The target is the energy transducer TonB from Alistipes, possibly a single domain of it.

Target sequence: MTETMPLFPTDDPVVPYGDLGNFRAWVQKNVKYPAEAFEKGIGGRVVLSFVVEKDGSVSDIQKLQAPDASLWEEARRVIASSPKWKPGEQRGQIVRVKYTLPVDFRLTKASDTPAPESGK

Starting binder, a nanobody: QVKLQESGGGLVQPGESLTLSCAVSVRISSLIEVGWYRQAPGKQREMVASIWTGIPPEYLDSVKGRFTVSRDNTKNTVKLQMNSLKPEDTAIYYCNALLVSRGRLSNYWGQGTQVTVSS

Computed backbone of the complex, before any changes:
Amino acid sequence: MTETMPLFPTDDPVVPYGDLGNFRAWVQKNVKYPAEAFEKGIGGRVVLSFVVEKDGSVSDIQKLQAPDASLWEEARRVIASSPKWKPGEQRGQIVRVKYTLPVDFRLTKASDTPAPESGK
Amino acid sequence: QVKLQESGGGLVQPGESLTLSCAVSVRISSLIEVGWYRQAPGKQREMVASIWTGIPPEYLDSVKGRFTVSRDNTKNTVKLQMNSLKPEDTAIYYCNALLVSRGRLSNYWGQGTQVTVSS
């Protein structure tokens, strides 16, 4: 039973630490749509798990579901690049905490924007 | 194993509201995700609203500001408040849940409830 959850370091000086939601937003901002998957119209949700270690590092990144290997690999790359978190604590002890997270790859909707090329 | 039962669908006029409810047979806190999908005739099923553990609720762009998803851990229900309904919201609405157990993802669906918005 964890008494405090790990805290993700934000780059916002007003709110310097955040929760899993802040991390997910950071991940979504940093993923790069693999070019081949984008050209083939392959998108969707990667579901993965990871651990925030006692030293705050992110480890043990495992795939639970992915629409395509390239989307999984990109999601993993970004998760692995996480800055160190402030680790969680239980009964005064620093503990490892496991999370499950969605990472989305969405094709751009073109209907309401000036005419870009199809599929771009 | 996980049972989901929707209720609250019906026929309404544009601009009216409906509340959908989904009874869940296990503690909602044991699920990694709960949410609502919809499918209109001839279209693919689409996510309407989703609550992922630890993450703020997410919404389909066309329903943001009109729909609110919530969960009640005491009553073991997931609700979708649908305000300012439009004819384009007409669809079968499905409750959805995801469970992670022993590294495996299991996906559960309810039977669906019809929402019809007429003119």

Nothing here has been tested at the bench: the structures, and every effect on binding, are a model's predictions.

Step 1. Rate Trp52Ile as a modification to the binder's binding. Trp52 (residues are counted straight along each chain) sits in the binder's CDR2. It lies against Val47, Thr100, Leu101 and Pro102 of the target, and its side chain hydrogen-bonds to the backbone of Thr100.

Result: Harmful, most likely, and by a large margin. In the model the binder shifts, and Ile52 reaches only the target's Arg24 and Pro102. Binder Glu33 gains a salt bridge with target Arg45, while binder Glu58 loses its own. A likely reason is that isoleucine is smaller and lacks the flat aromatic surface that covered this strand. The parent sequence stays as it is.

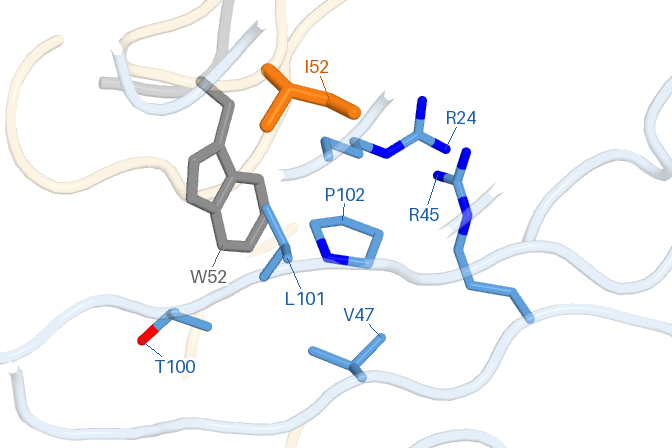
Trp52Ile in close-up, with the old side chain in gray, the new one in orange, and target residues including Val47, Thr100, Leu101 and Pro102 in blue. Each close-up shows one of several predicted models, with close polar atoms joined by dashes; the text counts only contacts that most of the models share.

Step 2. Tell me if Trp52Ile/Glu58Asp compromises binding. Both residues are in CDR2. Trp52 has the contacts just described; Glu58 forms salt bridges with the target's Arg24 and Arg45 but also lies near Asp104, which carries the same negative charge.

Result: Yes, binding is predicted to be compromised, and heavily. The model finds no placement it can trust, so there are no new contacts to read. Trp52Ile alone already brings a large loss, so this step says little about Glu58Asp. The parent sequence is unchanged.

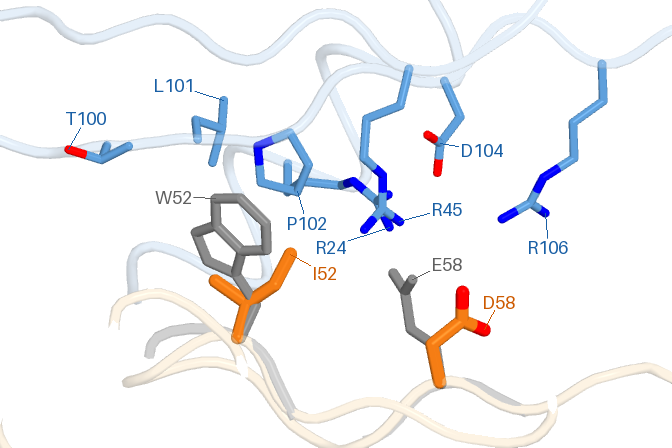
Trp52Ile/Glu58Asp laid onto the earlier design's pose, near target residues Arg24, Arg45, Leu101 and Asp104.

Step 3. Tag the Ile55His variant with one of: better, worse, tie. Ile55, also in CDR2, nestles against Leu20, Arg24 and Pro102 of the target.

Result: Worse, by a wide predicted margin. The modelled complex is too uncertain to show what His55 would touch. Histidine is more polar than isoleucine, which probably suits a spot beside Leu20 and Pro102 less well. The parent sequence is kept.

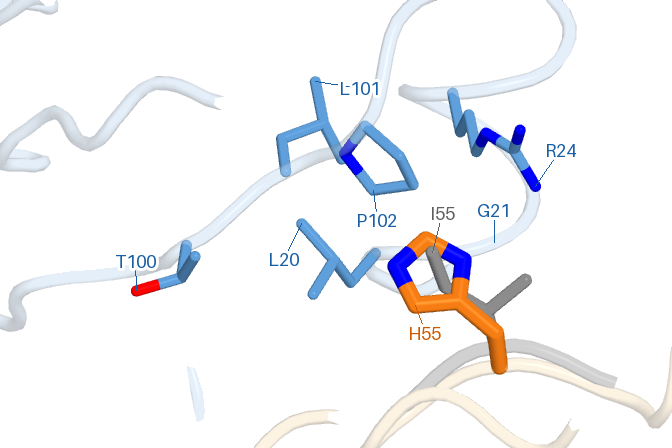
Ile55His in close-up, near target residues Leu20, Arg24 and Pro102.

Step 4. Is it correct to say that the Gly54Arg variant outperforms the parent sequence in binding the target? Gly54 is in CDR2, and its backbone hydrogen-bonds with the backbone of the target's Gly21.

Result: Incorrect; it is predicted to underperform. The binder shifts, Arg54 lies against Met5 and Tyr99 of the target, and the bond to Gly21 is no longer seen. Glycine has no side chain, so a long, charged one probably disturbs a close approach here. The parent sequence remains the starting one.

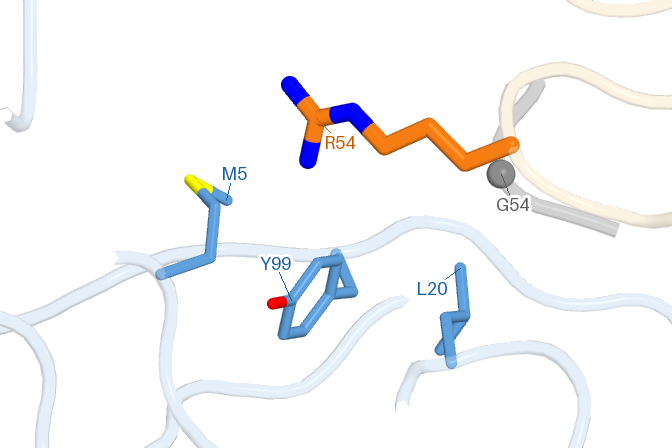
Gly54Arg in close-up, near target residues Met5, Leu20 and Tyr99.

Step 5. Rate Trp52Phe/Asn96His as a modification to the binder's binding. Trp52 covers Val47, Thr100, Leu101 and Pro102 of the target; Asn96, in CDR3, has no steady contact with it.

Result: Beneficial, most likely. Phe52 still covers Thr100, Leu101 and Pro102, though it gives up Val47 and the hydrogen bond to Thr100. Elsewhere in the binder, Glu33 forms a salt bridge with target Arg45, Leu105 reaches Leu64, and Asn107 hydrogen-bonds to Gln65. His96 touches nothing steadily. Phenylalanine plausibly works because it keeps an aromatic ring, but the two mutations are not separated. Both are carried forward into the new parent sequence.

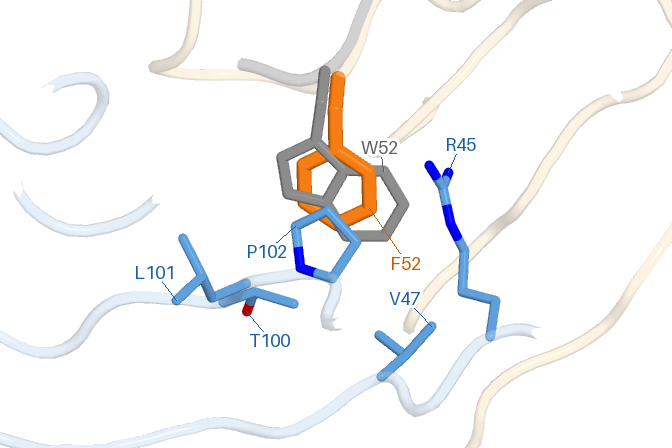
Trp52Phe in close-up, near target residues Val47, Thr100, Leu101 and Pro102.

Step 6. Tell me if Gly54Tyr/Pro56Ser compromises binding. These two CDR2 residues make only light contact: Gly54 with the target's Leu20 and Gly21, Pro56 with Gly21.

Result: Yes, binding is predicted to be compromised. Tyr54 does gain contacts, with Met5, Leu20 and Tyr99 of the target, while Ser56 has none that last. In exchange, the binder loses the Glu33 salt bridge to Arg45, Ile55's contact with Gly21 and Val100's contact with Leu64. The bulk of tyrosine may cost more than it earns, though Pro56Ser could share the blame. The parent sequence stays.

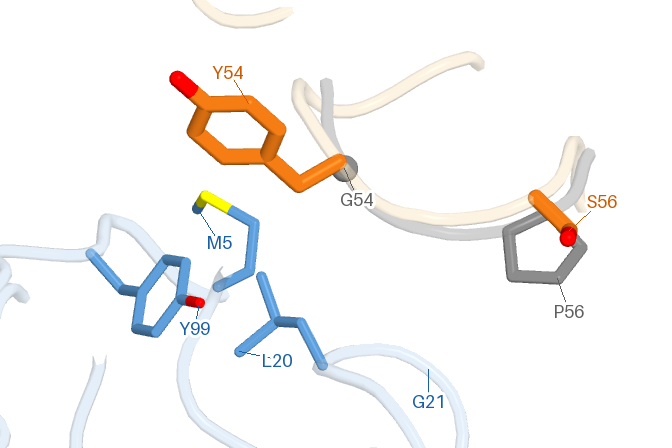
Gly54Tyr/Pro56Ser in close-up, near target residues Met5, Leu20, Gly21 and Tyr99.

Step 7. Tag the Phe52Gly/Leu105Phe variant with one of: better, worse, tie. Phe52 covers Thr100, Leu101 and Pro102 of the target; Leu105, in CDR3, rests on Val47, Leu64 and Gln65.

Result: Worse, with a large predicted drop. The model cannot place this variant dependably. Glycine removes the whole aromatic side chain at position 52, which is a likely cause, but the effect of Leu105Phe cannot be told apart. Neither mutation is kept.

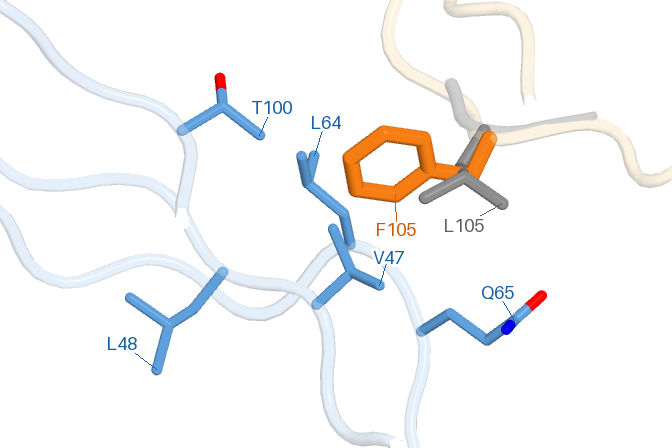
Leu105Phe laid onto the earlier design's pose, near target residues Val47, Leu64 and Gln65.

Step 8. Is it correct to say that the Ser50Arg variant outperforms the parent sequence in binding the target? Ser50, in CDR2, only brushes the target's Arg45.

Result: Correct; it is predicted to outperform it. The contacts do not explain why. Arg50 ends up near Arg45, a residue of like charge, and the binder shifts. Phe52 regains Val47, but Glu58 loses its salt bridges with Arg24 and Arg45, and Asn107 its hydrogen bond to Gln65. Ser50Arg joins Trp52Phe and Asn96His in the parent sequence.

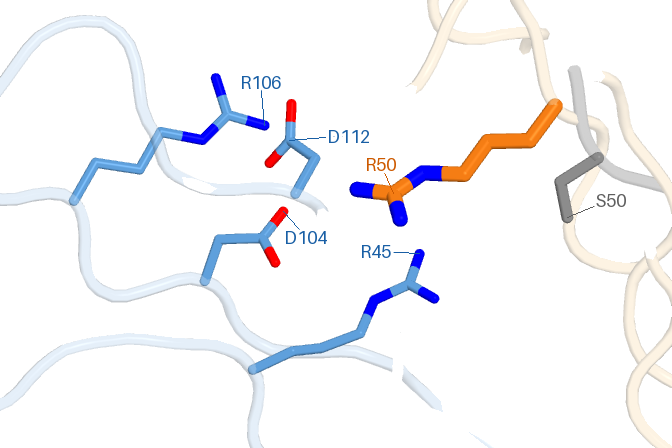
Ser50Arg in close-up, near target residues Arg45, Asp104, Arg106 and Asp112.

Step 9. Rate Ile32Thr/Arg50Leu as a modification to the binder's binding. Ile32, in CDR1, lies on the target's Thr100; Arg50 sits close to Arg45.

Result: Harmful, most likely, and severely so. Thr32 still meets Thr100, Leu50 just grazes Arg45, and Phe52 loses Val47 as the binder shifts. Trading arginine for leucine removes a charge, and trading isoleucine for threonine removes greasy surface; either could matter. The parent sequence is unchanged.

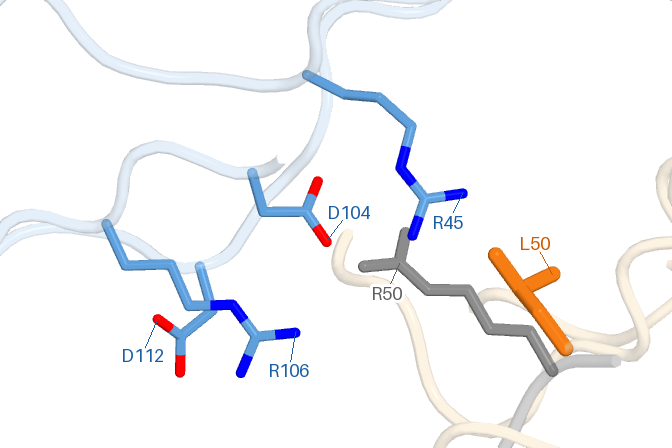
Arg50Leu in close-up, near target residues Arg45, Asp104, Arg106 and Asp112.

Step 10. Tell me if Gly54Ser compromises binding. In the parent sequence, the backbone of Gly54 hydrogen-bonds with that of the target's Gly21.

Result: Yes, and the predicted loss is large. Ser54 now leans on Leu20, the binder shifts, and the bond to Gly21 is gone. Serine is small, so the likely message is that even a modest side chain is unwelcome here. Glycine stays.

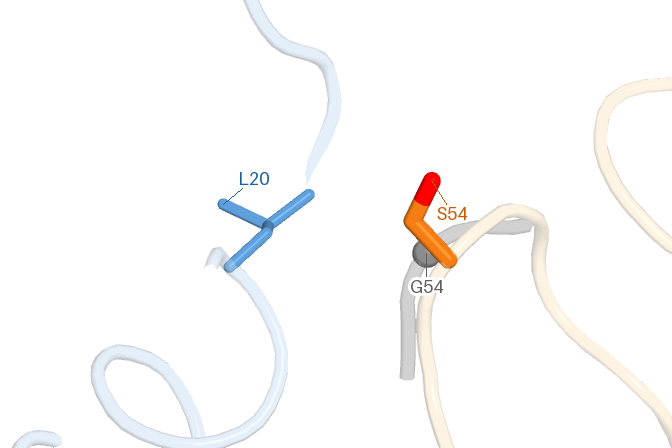
Gly54Ser in close-up, near target residue Leu20.

Step 11. Tag the Ile55Gln variant with one of: better, worse, tie. Ile55 now touches Leu20, Gly21, Arg24 and Pro102 of the target.

Result: Worse, as the model predicts it. Gln55 hydrogen-bonds to the backbone of Leu20 and keeps contact with Arg24, but no longer covers Gly21 or Pro102. The new hydrogen bond probably does not repay the lost hydrophobic contact. Isoleucine is retained.

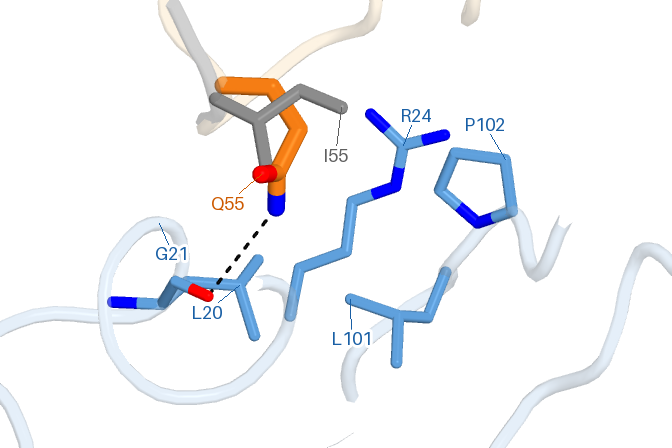
Ile55Gln in close-up, near target residues Leu20, Gly21, Arg24 and Pro102.

Step 12. Is it correct to say that the Arg50Lys/Pro56Gln variant outperforms the parent sequence in binding the target? Arg50 is near the target's Arg45, and Pro56 makes slight contact with Gly21.

Result: Incorrect; it is predicted to underperform badly. No trustworthy arrangement emerges. Lysine keeps the positive charge, so if Arg50Lys is at fault, charge alone is not enough at position 50; Pro56Gln may equally be responsible. The parent sequence holds.

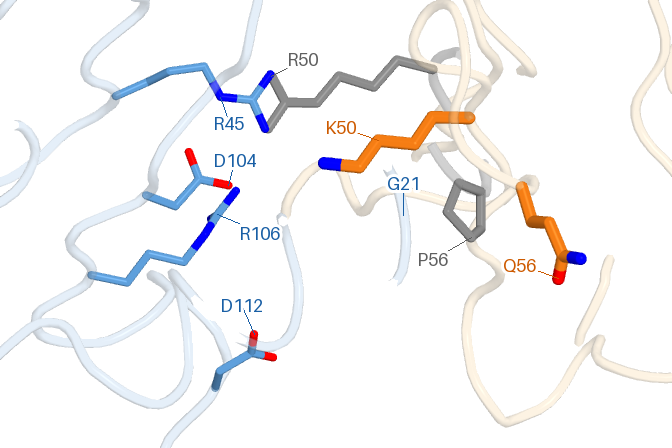
Arg50Lys/Pro56Gln in close-up, near target residues Gly21, Arg45, Asp104 and Arg106.

Step 13. Rate Gly54Val/Leu98Val as a modification to the binder's binding. Gly54 has its backbone bond with the target's Gly21; Leu98, in CDR3, lightly meets Arg45.

Result: Harmful, most likely, with a large loss. The model gives no dependable contacts for either valine. A branched side chain in place of glycine is a plausible cause, given the earlier steps at position 54, but Leu98Val is not tested alone. Both mutations are dropped.

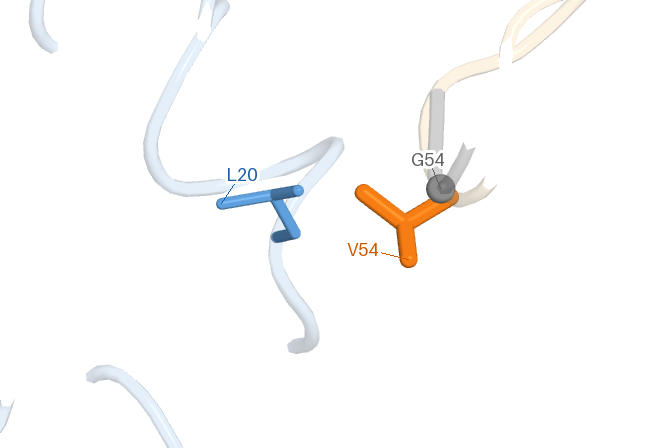
Gly54Val laid onto the earlier design's pose, near target residue Leu20.

Step 14. Tell me if Phe52Trp/His96Asn compromises binding. Phe52 covers Val47, Thr100, Leu101 and Pro102 of the target; His96 has no steady contact.

Result: Yes, by a large predicted margin. Yet Trp52 keeps all four contacts and adds a side-chain hydrogen bond to the backbone of Thr100, while Asn96 touches nothing steadily. The contacts therefore do not explain the loss, and the pair does not show which mutation causes it. The parent sequence keeps Phe52 and His96.

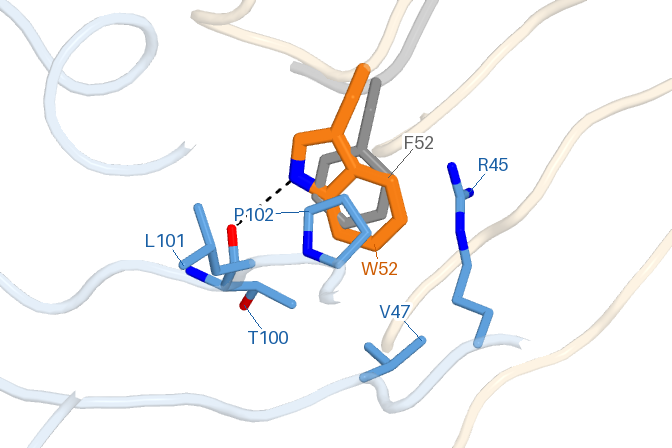
Phe52Trp in close-up, near target residues Val47, Thr100, Leu101 and Pro102.

Step 15. Tag the Arg50Gln/Phe52Leu variant with one of: better, worse, tie. Arg50 lies by the target's Arg45, and Phe52 spans Val47, Thr100, Leu101 and Pro102.

Result: Worse, and predicted to be far worse. The pose is too unsure to interpret. Leucine is greasy but not aromatic, and glutamine carries no charge; either change may contribute. Neither goes forward.

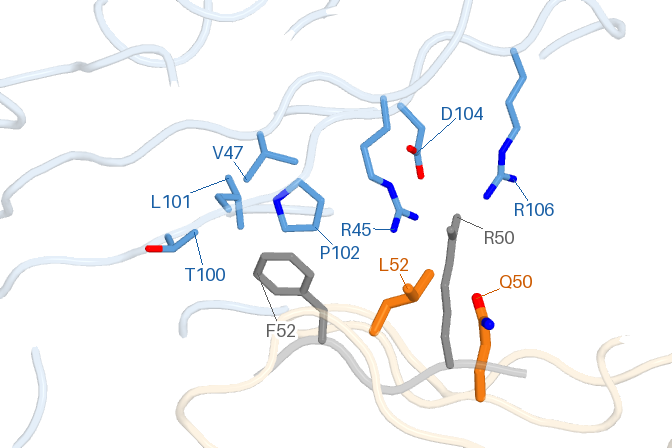
Arg50Gln/Phe52Leu in close-up, near target residues Arg45, Thr100, Leu101 and Pro102.

Step 16. Is it correct to say that the Phe52Ile/Tyr108Asn variant outperforms the parent sequence in binding the target? Phe52 has the same four contacts, and Tyr108, in CDR3, has no steady one.

Result: Incorrect; the model expects it to fall far short, and again offers no reliable pose. Losing the aromatic ring at position 52 is a likely factor, in line with Step 1, although Tyr108Asn may add to it. The parent sequence stands.

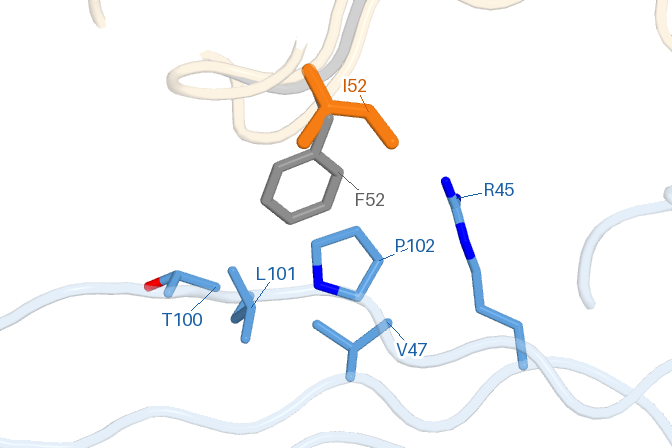
Phe52Ile laid onto the earlier design's pose, near target residues Val47, Thr100, Leu101 and Pro102.

Step 17. Rate Pro56Ile/Tyr108Glu as a modification to the binder's binding. Pro56 barely meets the target's Gly21, and Tyr108 has no lasting contact.

Result: Harmful, most likely, and strongly. The model cannot settle the complex, and the modest contacts of the old residues do not explain so large a loss. The two mutations are not separated, and neither is kept.

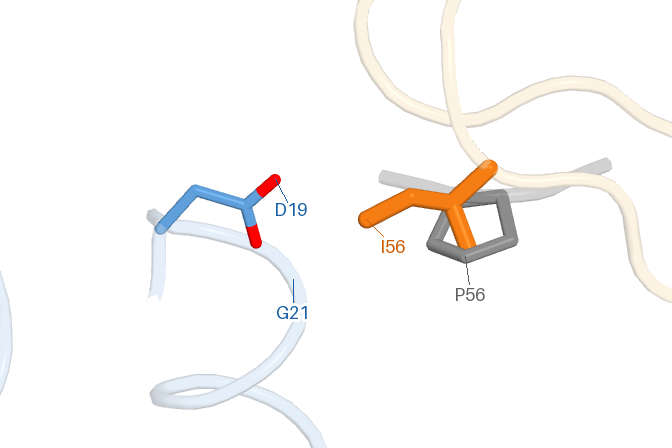
Pro56Ile in close-up, near target residues Asp19 and Gly21.

The overall best is therefore the parent sequence from Step 8, with Ser50Arg, Trp52Phe and Asn96His. It is predicted to bind far better than the starting binder.

Final binder: QVKLQESGGGLVQPGESLTLSCAVSVRISSLIEVGWYRQAPGKQREMVARIFTGIPPEYLDSVKGRFTVSRDNTKNTVKLQMNSLKPEDTAIYYCHALLVSRGRLSNYWGQGTQVTVSS

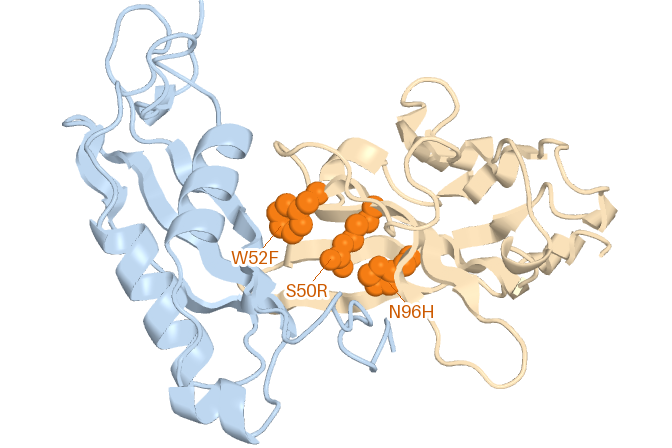
The whole final complex, with the target in pale blue, the binder in pale orange, and the side chains that differ from the start as orange spheres.

What does this target want from a binder? The predictions favor an aromatic side chain at position 52, lying over Val47, Thr100, Leu101 and Pro102. Isoleucine fails there alone, and glycine, leucine and isoleucine fail in pairs. Phenylalanine is in the best design, but its edge over tryptophan is never separated from the change at position 96.

Position 55 calls for a hydrophobic side chain against Leu20, Gly21, Arg24 and Pro102; histidine and glutamine each lose on their own. Position 54 should stay glycine, close to Gly21: arginine and serine each lose alone, and tyrosine and valine lose in pairs.

At position 50, arginine helps on its own, for reasons the contacts leave open. Leucine, lysine and glutamine all appear in losing pairs, so keeping arginine is the safer choice. Around these, Ile32 meets Thr100, Val100 and Leu105 cover Leu64, and Glu33 and Glu58 pair with Arg45 and Arg106, which suggests keeping greasy and acidic side chains respectively.

Avoid filling the space at Gly54, putting polar groups at position 55, or stripping the ring from position 52. Be cautious with Pro56 and Tyr108 too: every variant that changes them is predicted to lose, though always alongside another mutation.